The starting design is a nanobody against an ArsR family transcriptional regulator from a Candidatus Woesearchaeota archaeon.

Target sequence: MMEKEVVSKAKGGLANMMGKSVFLKTFGDSPINRVLDFLTVFDSFDYSIADIAENSNVGYSTLKILIKDLVKREIVVQTRISGKNKMYKLNRDNPLVESFVQFYWNITNKEGRKLVKPMTA

Starting nanobody: QVQLQESGGGLVQAGGSLRLSCAASGSISDEYPLGWYRQAPGKQRELVAVIYGTRTSYADSVKGRFTISRDNAKNTVYLQMDSLRPEDTAVYYCNAELKGLGSADYWGQGTQVTVSS

The predicted pose of the binder on its target:
């Protein structure tokens, strides 16, 4: 059993897992999941392709394809242009996206409470 | 759960700098987002910066001027505020971005930042 406490770190594998969200740990660390993970957590702002690529660790050319598809499927929306950059965020008007966001936080809160250790006096 | 205590506010002239601190009582830092919020008189509380793991994001109004960072050894999250403007005057709060925990129930008293022109 892998101990989920922040103090339990092994070189290599567990160190790589300690920086990942419950969502990525549970459903896999794929490019599309990295993008969804980032946009869900940081849903108060919108972002350029470059911002999303950097923050999701997805290659720029791969991300251009992913974002185009996500916009077509109405999961992501283009919000505005900032300078020369088109800006994007989750399409919270889409009921599918709202259901996903609710699920994301439900699993994060449930697993997070298992992982958070209260400080002892 | 995790308790968060804000400090470092004060009075500063426009163009000046302040560093706010958010001391956490628990070990939530790497798997949960933590944000700095502010509320000016008569306005709604707004998010200005978020840190989650190594990733950061900022409101447009503070981008390039504010920097959120984390010191895991001190279990503390910081907001470095540079090039302060009078419109940055507000009470600043830190909070964990856990939507399912009813985040409003875990707000501290905040720390006042006042920027004079």
């Amino acid at each position: 059993m892998m101990e989920k406490e922040v103090v339990s770190k092994a070189k290599g594998g567990l160190a790589n897992m300690m920086g990942k969200s419950v969502f990525l740990k549970t459903f896999g660390d794929s490019p599309i999941n990295r993008v969804l993970d980032f946009l869900t957590v940081f849903d108060s702002f919108d972002y350029s392709i470059a911002d999303i690529a950097e923050n999701s660790n997805v290659g720029y050319s791969t991300l251009k394809i992913l974002i185009k598809d996500l916009v077509k499927r109405e999961i992501v929306v283009q919000t505005r242009i900032s300078g020369k950059n088109k800006m994007y965020k989750l399409n919270r008007d889409n009921p599918l996206v709202e259901s996903f966001v609710q699920f994301y936080w439900n699993i994060t809160n449930k697993e997070g409470r298992k992982l958070v250790k209260p400080m002892t006096a | 759960q995790v308790q968060l205590q804000e400090s470092g506010g004060g009075l500063v002239q426009a163009g000046g700098s302040l560093r706010l601190s958010c001391a956490a009582s628990g070990s939530i830092s790497d798997e949960y987002p933590l944000g700095w919020y502010r509320q000016a008189p008569g306005k709604q509380r707004e998010l200005v910066a978020v840190i989650y793991g190594t990733r950061t994001s900022y409101a447009d109004s503070v981008k390039g001027r504010f920097t959120i960072s984390r010191d895991n050894a001190k279990n503390t999250v910081y907001l470095q505020m540079d090039s302060l403007r009078p419109e940055d005057t507000a009470v600043y709060y830190c909070n964990a971005e856990l939507k399912g925990l009813g985040s409003a129930d875990y707000w501290g008293q905040g720390t006042q930042v006042t920027v004079s022109s």

All structures and effects below come from a structural model, so they are plausible predictions that no experiment has checked. Numbering is sequential along each chain, not by an antibody scheme, and residues are the binder's unless labelled as the target's.

CDR2 and the nearby framework cover an aromatic loop: Val50, Tyr52, Arg55 and Ser57 surround target Phe42, while Leu47, Ser57 and Ala59 meet target Phe45. Pro33 and Lys99 rest against target Trp105, with Tyr32 and Leu101 further along that mostly helical stretch. Salt bridges join Glu31, Arg55, Asp60 and Lys99 to target Lys25, Asp37, Arg80 and Asp43, respectively. This design is the current lead as the variants begin.

## Variant 1: positions 33 and 52

Tyrosine in place of Pro33, with leucine in place of Tyr52, comes out far behind in the prediction. Pro33 sits against target Val41 and Trp105, and Tyr52 against target Ser21, Val41 and Phe42. The variant cannot be placed reliably, and either substitution could be disturbing the fit around target Val41.

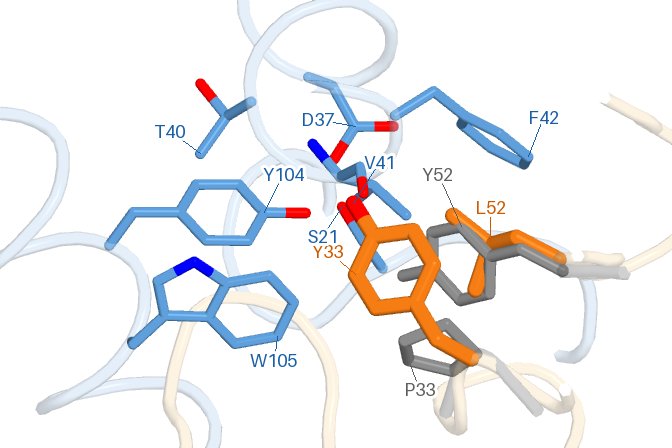
Tyr33 and Leu52 overlaid on the earlier pose near target Val41, Phe42 and Trp105, with old side chains gray, new ones orange and target residues blue. In every panel, a dashed line is a polar contact in that particular model; some don't hold up in repeat predictions, and the text doesn't count them.

## Variant 2: positions 55 and 99

Tryptophan in place of Arg55 and serine in place of Lys99 are predicted to impair binding severely. No trustworthy binding mode emerges. Neither new side chain is charged, so losing the salt bridges to target Asp37 and Asp43 is a likely reason.

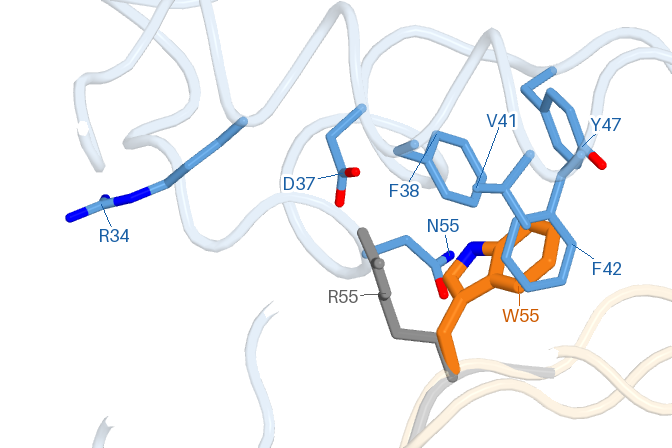
Tryptophan in place of Arg55, overlaid on the earlier pose near target Asp37, Phe38 and Phe42.

## Variant 3: positions 31 and 32

Aspartate in place of Glu31, with tryptophan in place of Tyr32, gives a predicted gain. Position 31 gives up its salt bridge and only grazes target Trp105 and Thr108, while the ring at 32 moves from target Thr108 and Gly112 to Val116. The nanobody shifts, and the backbone of Leu101 gains hydrogen bonds to target Asn106 and Arg113, so the benefit may be indirect. Both substitutions enter the current lead.

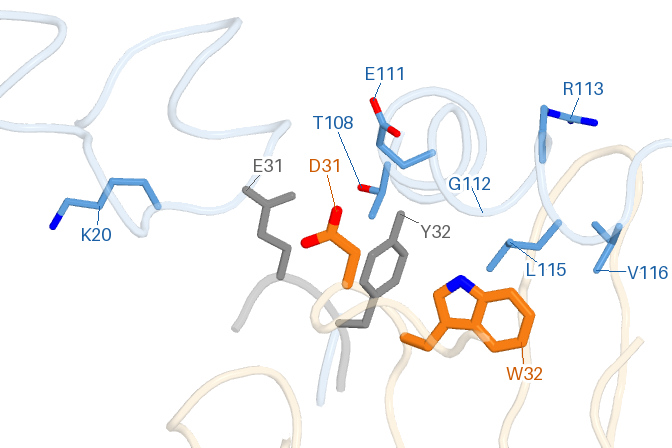
Asp31 and Trp32 replacing glutamate and tyrosine, near target Thr108, Gly112 and Val116.

## Variant 4: positions 99 and 100

With arginine in place of Lys99 and glutamine in place of Gly100, the nanobody is expected to be a weaker binder. Arg99 still pairs with target Asp43, but lacks the lysine's contact with target Trp105 and its backbone hydrogen bond to target Asn109. Leu101 loses its backbone bonds too. Extra packing by Trp32 and Tyr52 apparently does not compensate.

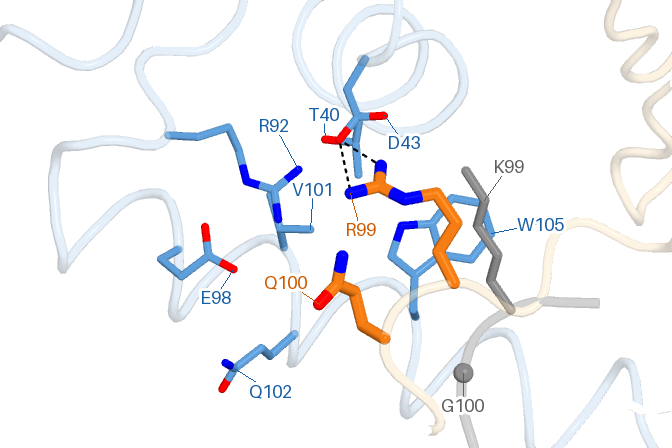
Arg99 and Gln100 replacing lysine and glycine, near target Asp43, Arg92 and Trp105.

## Variant 5: positions 27 and 100

Glycine in place of Ser27 plus asparagine in place of Gly100 is predicted to be harmful. Position 27 loses only a faint touch on target Leu115. Asn100 brushes a partly different patch, and the backbone hydrogen bonds of Lys99 and Leu101 disappear. Glycine may permit a CDR3 shape that a side chain disfavors.

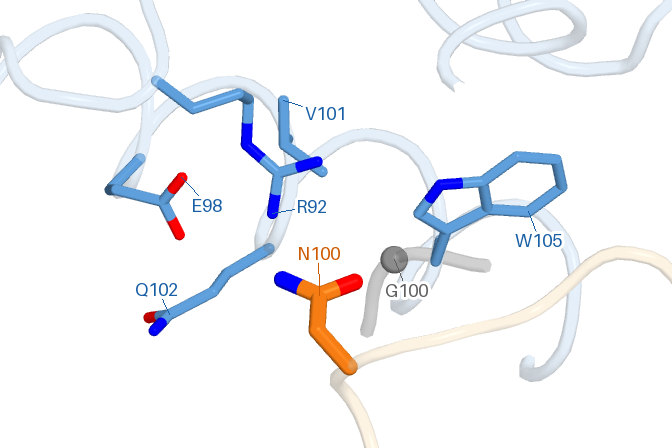
Asparagine in place of Gly100, with the old binder overlaid on the new pose, near target Gln102 and Trp105.

## Variant 6: positions 29 and 50

A large predicted loss follows from methionine in place of Ser29 and tryptophan in place of Val50. Ser29 hardly reaches target Leu115, whereas Val50 lies directly against target Phe42. The model finds no convincing placement, perhaps because an indole is too bulky for the valine's space.

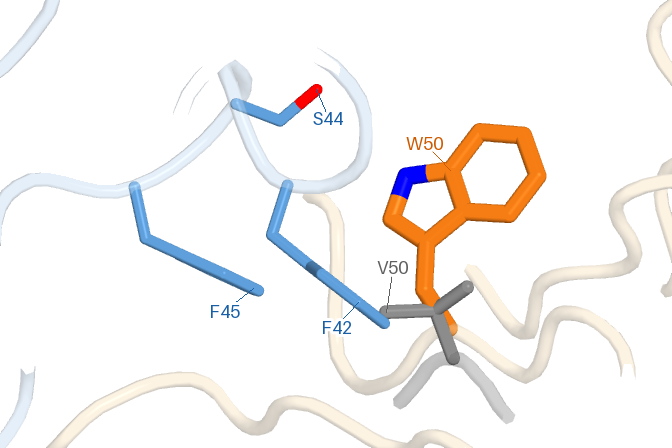
Tryptophan in place of Val50, near target Phe42, Ser44 and Phe45.

## Variant 7: positions 32 and 58

Glutamine in place of Trp32, with valine in place of Tyr58, falls behind in the prediction. Position 32 trades target Val116 for Leu115, while position 58 still only skims target Phe45. In the altered pose, Lys99 leaves target Asp43 and approaches the like-charged target Arg92, and Leu101 loses its backbone bonds. The damage thus seems to reach CDR3 from elsewhere.

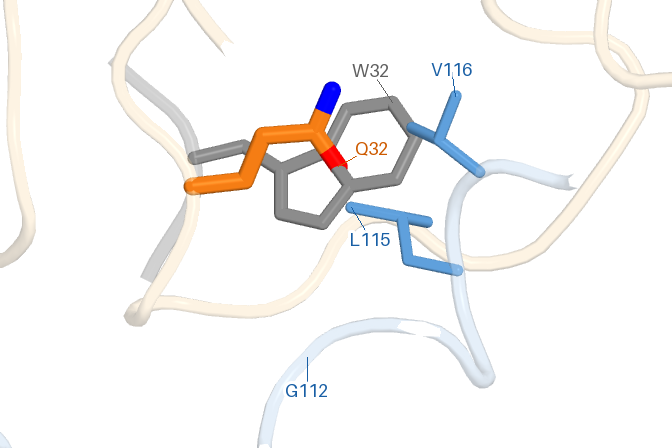
Glutamine in place of Trp32, near target Gly112, Leu115 and Val116.

## Variant 8: positions 98 and 99

Tryptophan in place of Leu98 and tyrosine in place of Lys99 are predicted to be very harmful. In the current lead, Leu98 rests on target Asn109, and Lys99 engages target Asp43, Trp105 and Asn109. The variant has no dependable pose, so added bulk and lost charge both remain suspects.

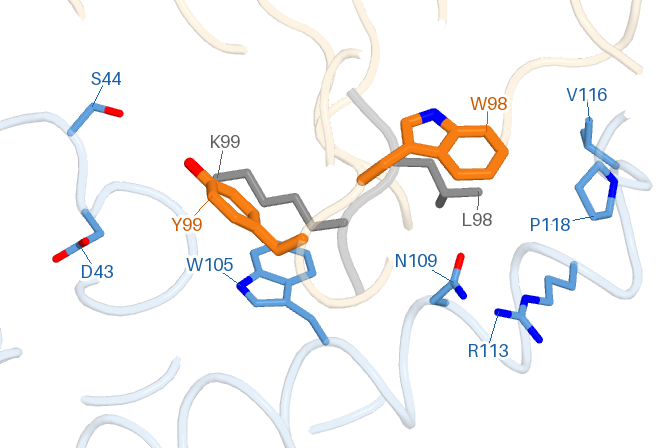
Trp98 and Tyr99 replacing leucine and lysine, near target Asp43, Trp105 and Asn109.

## Variant 9: positions 100 and 101

Tyrosine in place of both Gly100 and Leu101 is predicted to impair binding. Tyr100 does settle against target Trp105, but Tyr101 makes no lasting contact where leucine hydrogen-bonds through its backbone. Leu98 and Lys99 also let go of target Asn109. The new aromatic contact seems a poor trade for a well-seated loop.

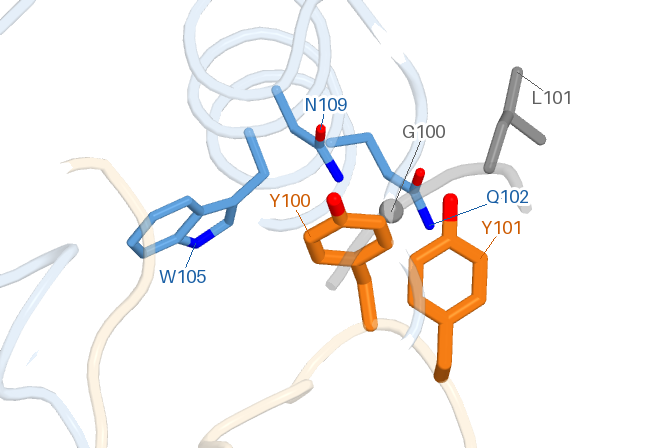
Tyrosines in place of Gly100 and Leu101, with the old binder overlaid on the new pose, near target Gln102, Trp105 and Asn109.

## Variant 10: positions 27 and 98

Phenylalanine in place of Ser27 and tyrosine in place of Leu98 are predicted to be harmless, without being helpful. Phe27 reaches target Val116 and Tyr98 stays on target Asn109, but Lys99 loses its backbone bond to that asparagine. These effects may cancel, and the current lead stays.

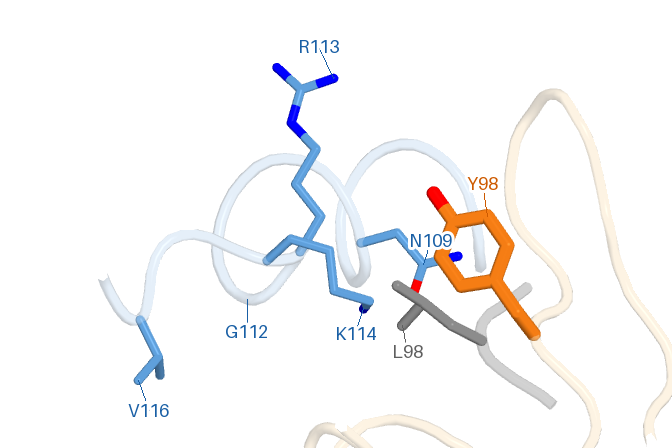
Tyrosine in place of Leu98, near target Asn109, Arg113 and Val116.

## Variant 11: positions 31 and 100

Glutamate in place of Asp31, with serine in place of Gly100, brings a predicted loss. Glu31 finds no stable partner. Ser100 leans on target Gln102, but the backbone bonds to target Asn106 and Asn109 go, and Glu97 comes near the like-charged target Asp43. Even a small side chain at 100 may unseat the loop.

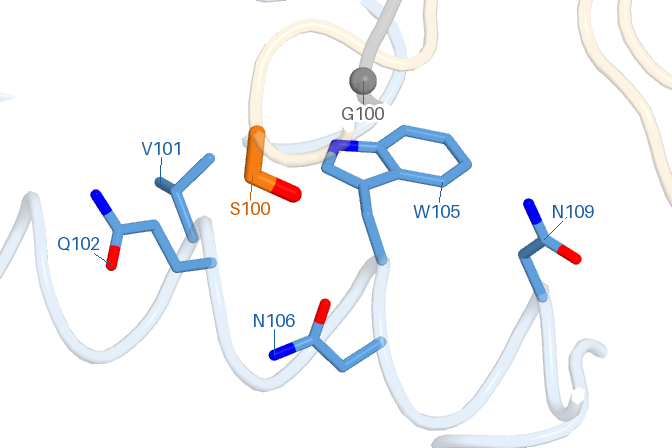
Serine in place of Gly100, near target Gln102, Trp105 and Asn106.

## Variant 12: positions 55 and 98

The variant with tyrosine in place of Arg55 and glutamine in place of Leu98 is expected to be a much weaker binder. Its position on the target is unresolved. Tyrosine cannot reproduce the salt bridge to target Asp37, and glutamine may fit less well than leucine against target Asn109.

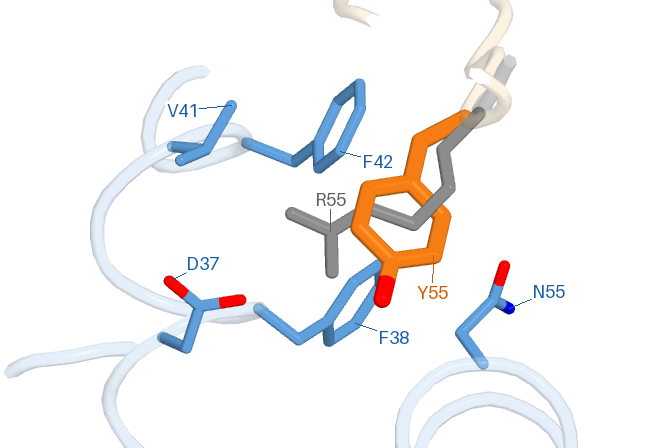
Tyrosine in place of Arg55, overlaid on the earlier pose near target Asp37, Phe38 and Phe42.

## Variant 13: positions 33 and 103

Leucine in place of Pro33, with alanine in place of Ser103, comes out far ahead in the prediction. Leu33 meets target Trp105 as proline does, and position 103 has no persistent contact either way. The pose adjusts, bringing Leu98 against target Glu111 and costing Leu101 its bond to target Arg113.

These contacts do not explain so large a gain. Leucine may cover the indole better or free the CDR1 backbone, but Ala103 could also contribute. Both carry forward into the current lead.

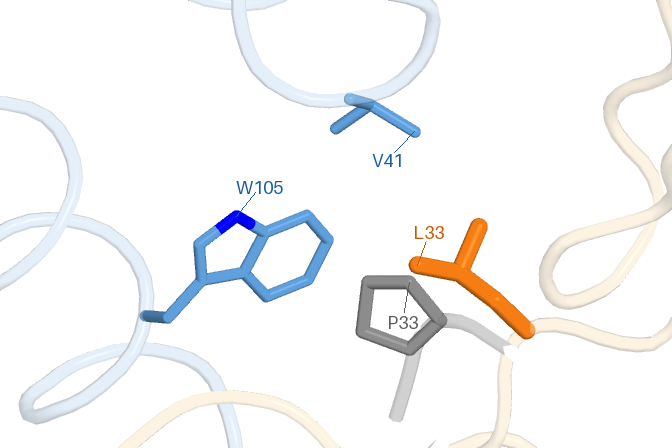
Leucine in place of Pro33, near target Val41 and Trp105.

## Variant 14: positions 54 and 58

Isoleucine in place of Thr54 and phenylalanine in place of Tyr58 come out level in the prediction. Both sites are peripheral: Ile54 newly grazes target Ala10, and Phe58 keeps a light touch on target Phe45. A salt bridge appears between Lys63 and target Asp51 without evident benefit, and neither substitution is kept.

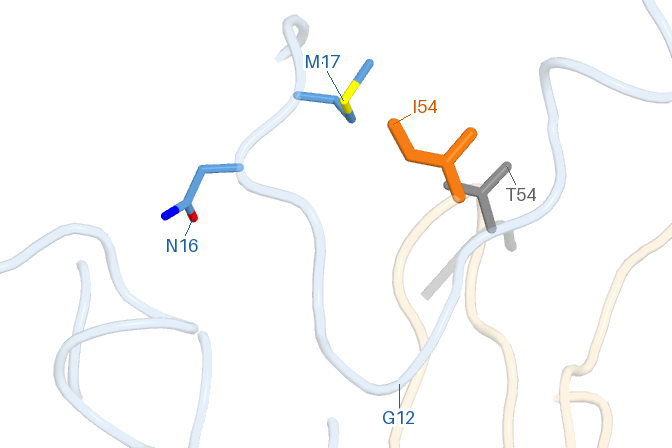
Isoleucine in place of Thr54, near target Gly12, Asn16 and Met17.

## Variant 15: positions 31 and 57

Tryptophan in place of Asp31 and phenylalanine in place of Ser57 produce a large predicted loss. In the current lead, Asp31 hydrogen-bonds to the backbone of target Lys110 and Glu111, and Ser57 to target Tyr47. The new rings find packing partners but make none of these bonds. Their bulk probably displaces the binder, since Leu33, Ala59 and Asp60 lose target Trp105, Phe45 and Arg80, respectively.

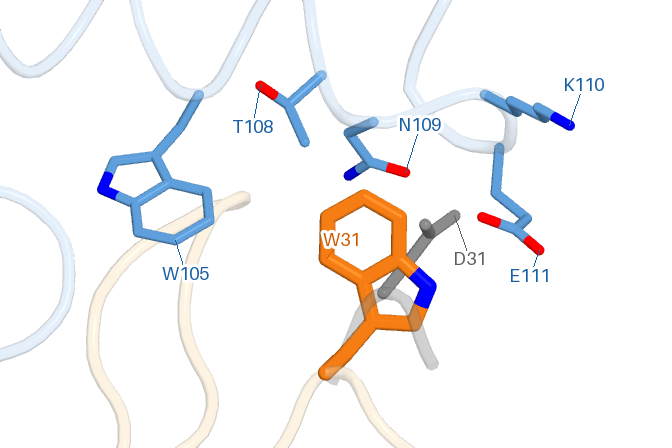
Tryptophan in place of Asp31, near target Trp105, Thr108 and Asn109.

## Variant 16: positions 31 and 55

Lysine in place of Asp31, with isoleucine in place of Arg55, is predicted to impair binding greatly. The model cannot settle on a pose. Isoleucine forfeits the charge pairing with target Asp37, and lysine probably cannot replace aspartate's bonds to the target backbone, however attractive a positive charge beside target Glu111 looks.

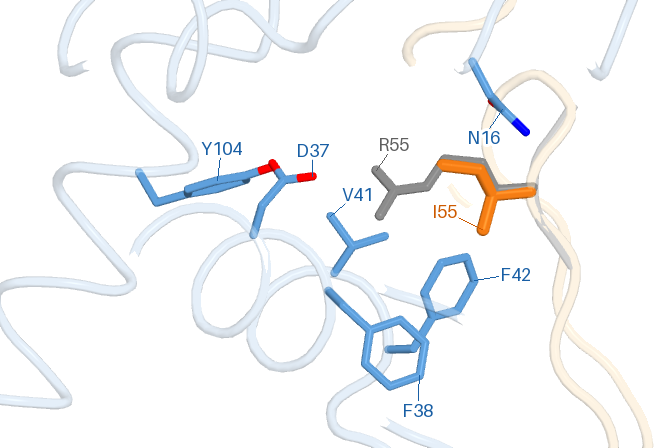
Isoleucine in place of Arg55, overlaid on the earlier pose near target Asp37, Val41 and Phe42.

## Variant 17: positions 29 and 54

Arginine in place of Ser29 and serine in place of Thr54 are predicted to be neutral. Position 29 loses its hydrogen bond to target Glu111, and position 54 stays free. Target Glu111 also parts from Leu98 and the like-charged Asp31, while Lys63 pairs with target Asp51. Gains and losses seem to balance, leaving the current lead unchanged.

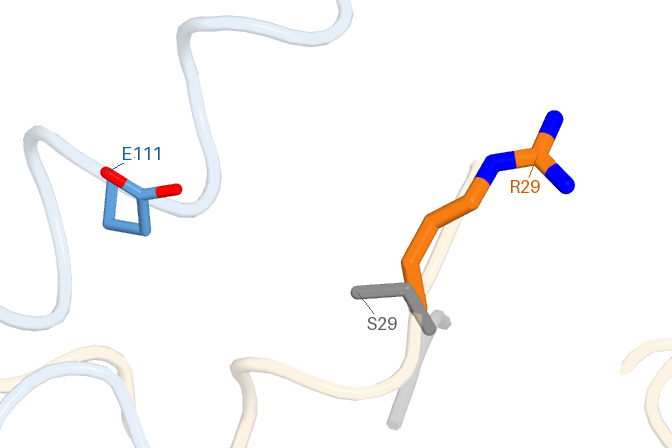
Arginine in place of Ser29, shown with target Glu111.

## Variant 18: positions 52 and 102

Aspartate in place of Tyr52, with proline in place of Gly102, lands far behind in the prediction. Tyr52 nestles among target Val41, Phe42 and Trp105, whereas Gly102 just brushes target Leu115. No credible pose remains. A carboxylate likely suits that hydrophobic patch poorly, and proline may also distort CDR3.

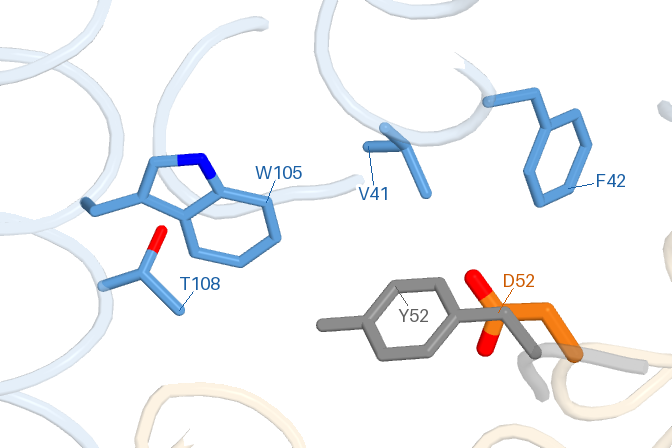
Aspartate in place of Tyr52, near target Val41, Phe42 and Trp105.

## Variant 19: positions 52 and 55

Tryptophan in place of both Tyr52 and Arg55 is expected to give a weaker binder. Trp52 keeps target Val41 and Trp105 but exchanges target Phe42 for Thr108. Trp55 spreads over target Asp37, Phe38, Val41 and Phe42, yet this broader packing apparently does not repay the lost salt bridge.

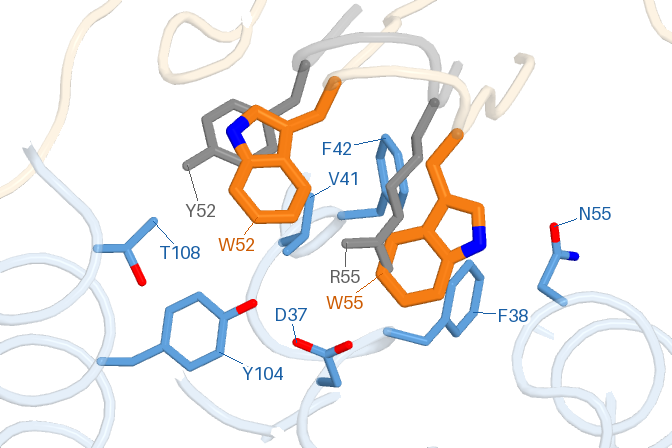
Tryptophans in place of Tyr52 and Arg55, near target Asp37, Val41, Phe42 and Thr108.

## What this target wants

The best design is variant 13, which differs from the start by Asp31, Trp32, Leu33 and Ala103. It comes out far ahead of the start in the prediction, with an interface modelled at moderate confidence.

Final sequence: QVQLQESGGGLVQAGGSLRLSCAASGSISDDWLLGWYRQAPGKQRELVAVIYGTRTSYADSVKGRFTISRDNAKNTVYLQMDSLRPEDTAVYYCNAELKGLGAADYWGQGTQVTVSS

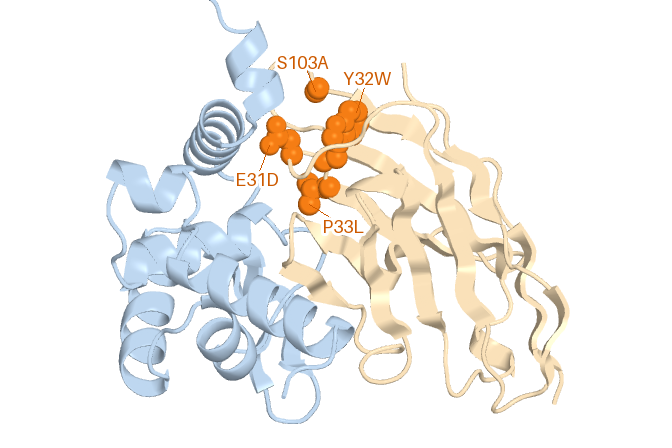
The whole final complex, with the target pale blue, the binder pale orange and side chains that differ from the start as orange spheres.

Because substitutions come in pairs, preferences at single positions are inferences. The predictions favor close hydrophobic coverage of target Phe42, Phe45 and Trp105: leucine at 33 and 47, a compact valine at 50, tyrosine at 52 and alanine at 59. Around that core they favor complementary charges, with Arg55, Lys99 and Asp60 facing target Asp37, Asp43 and Arg80.

They also favor small hydrogen-bonding side chains at 31 and 57, and tryptophan at 32, which finally hydrogen-bonds to target Glu111. Glycine at 100 appears to let the CDR3 backbone reach target Asn106 and Asn109. Positions 27, 29, 54 and 58 tolerate some change, as does 98 with tyrosine.

The predictions argue against bulky rings at 31, 50 or 57, a negative charge at 52, removing the positive charge at 55 or 99, and every side chain tried at 100. Here, extra packing seldom makes up for a lost salt bridge or backbone hydrogen bond.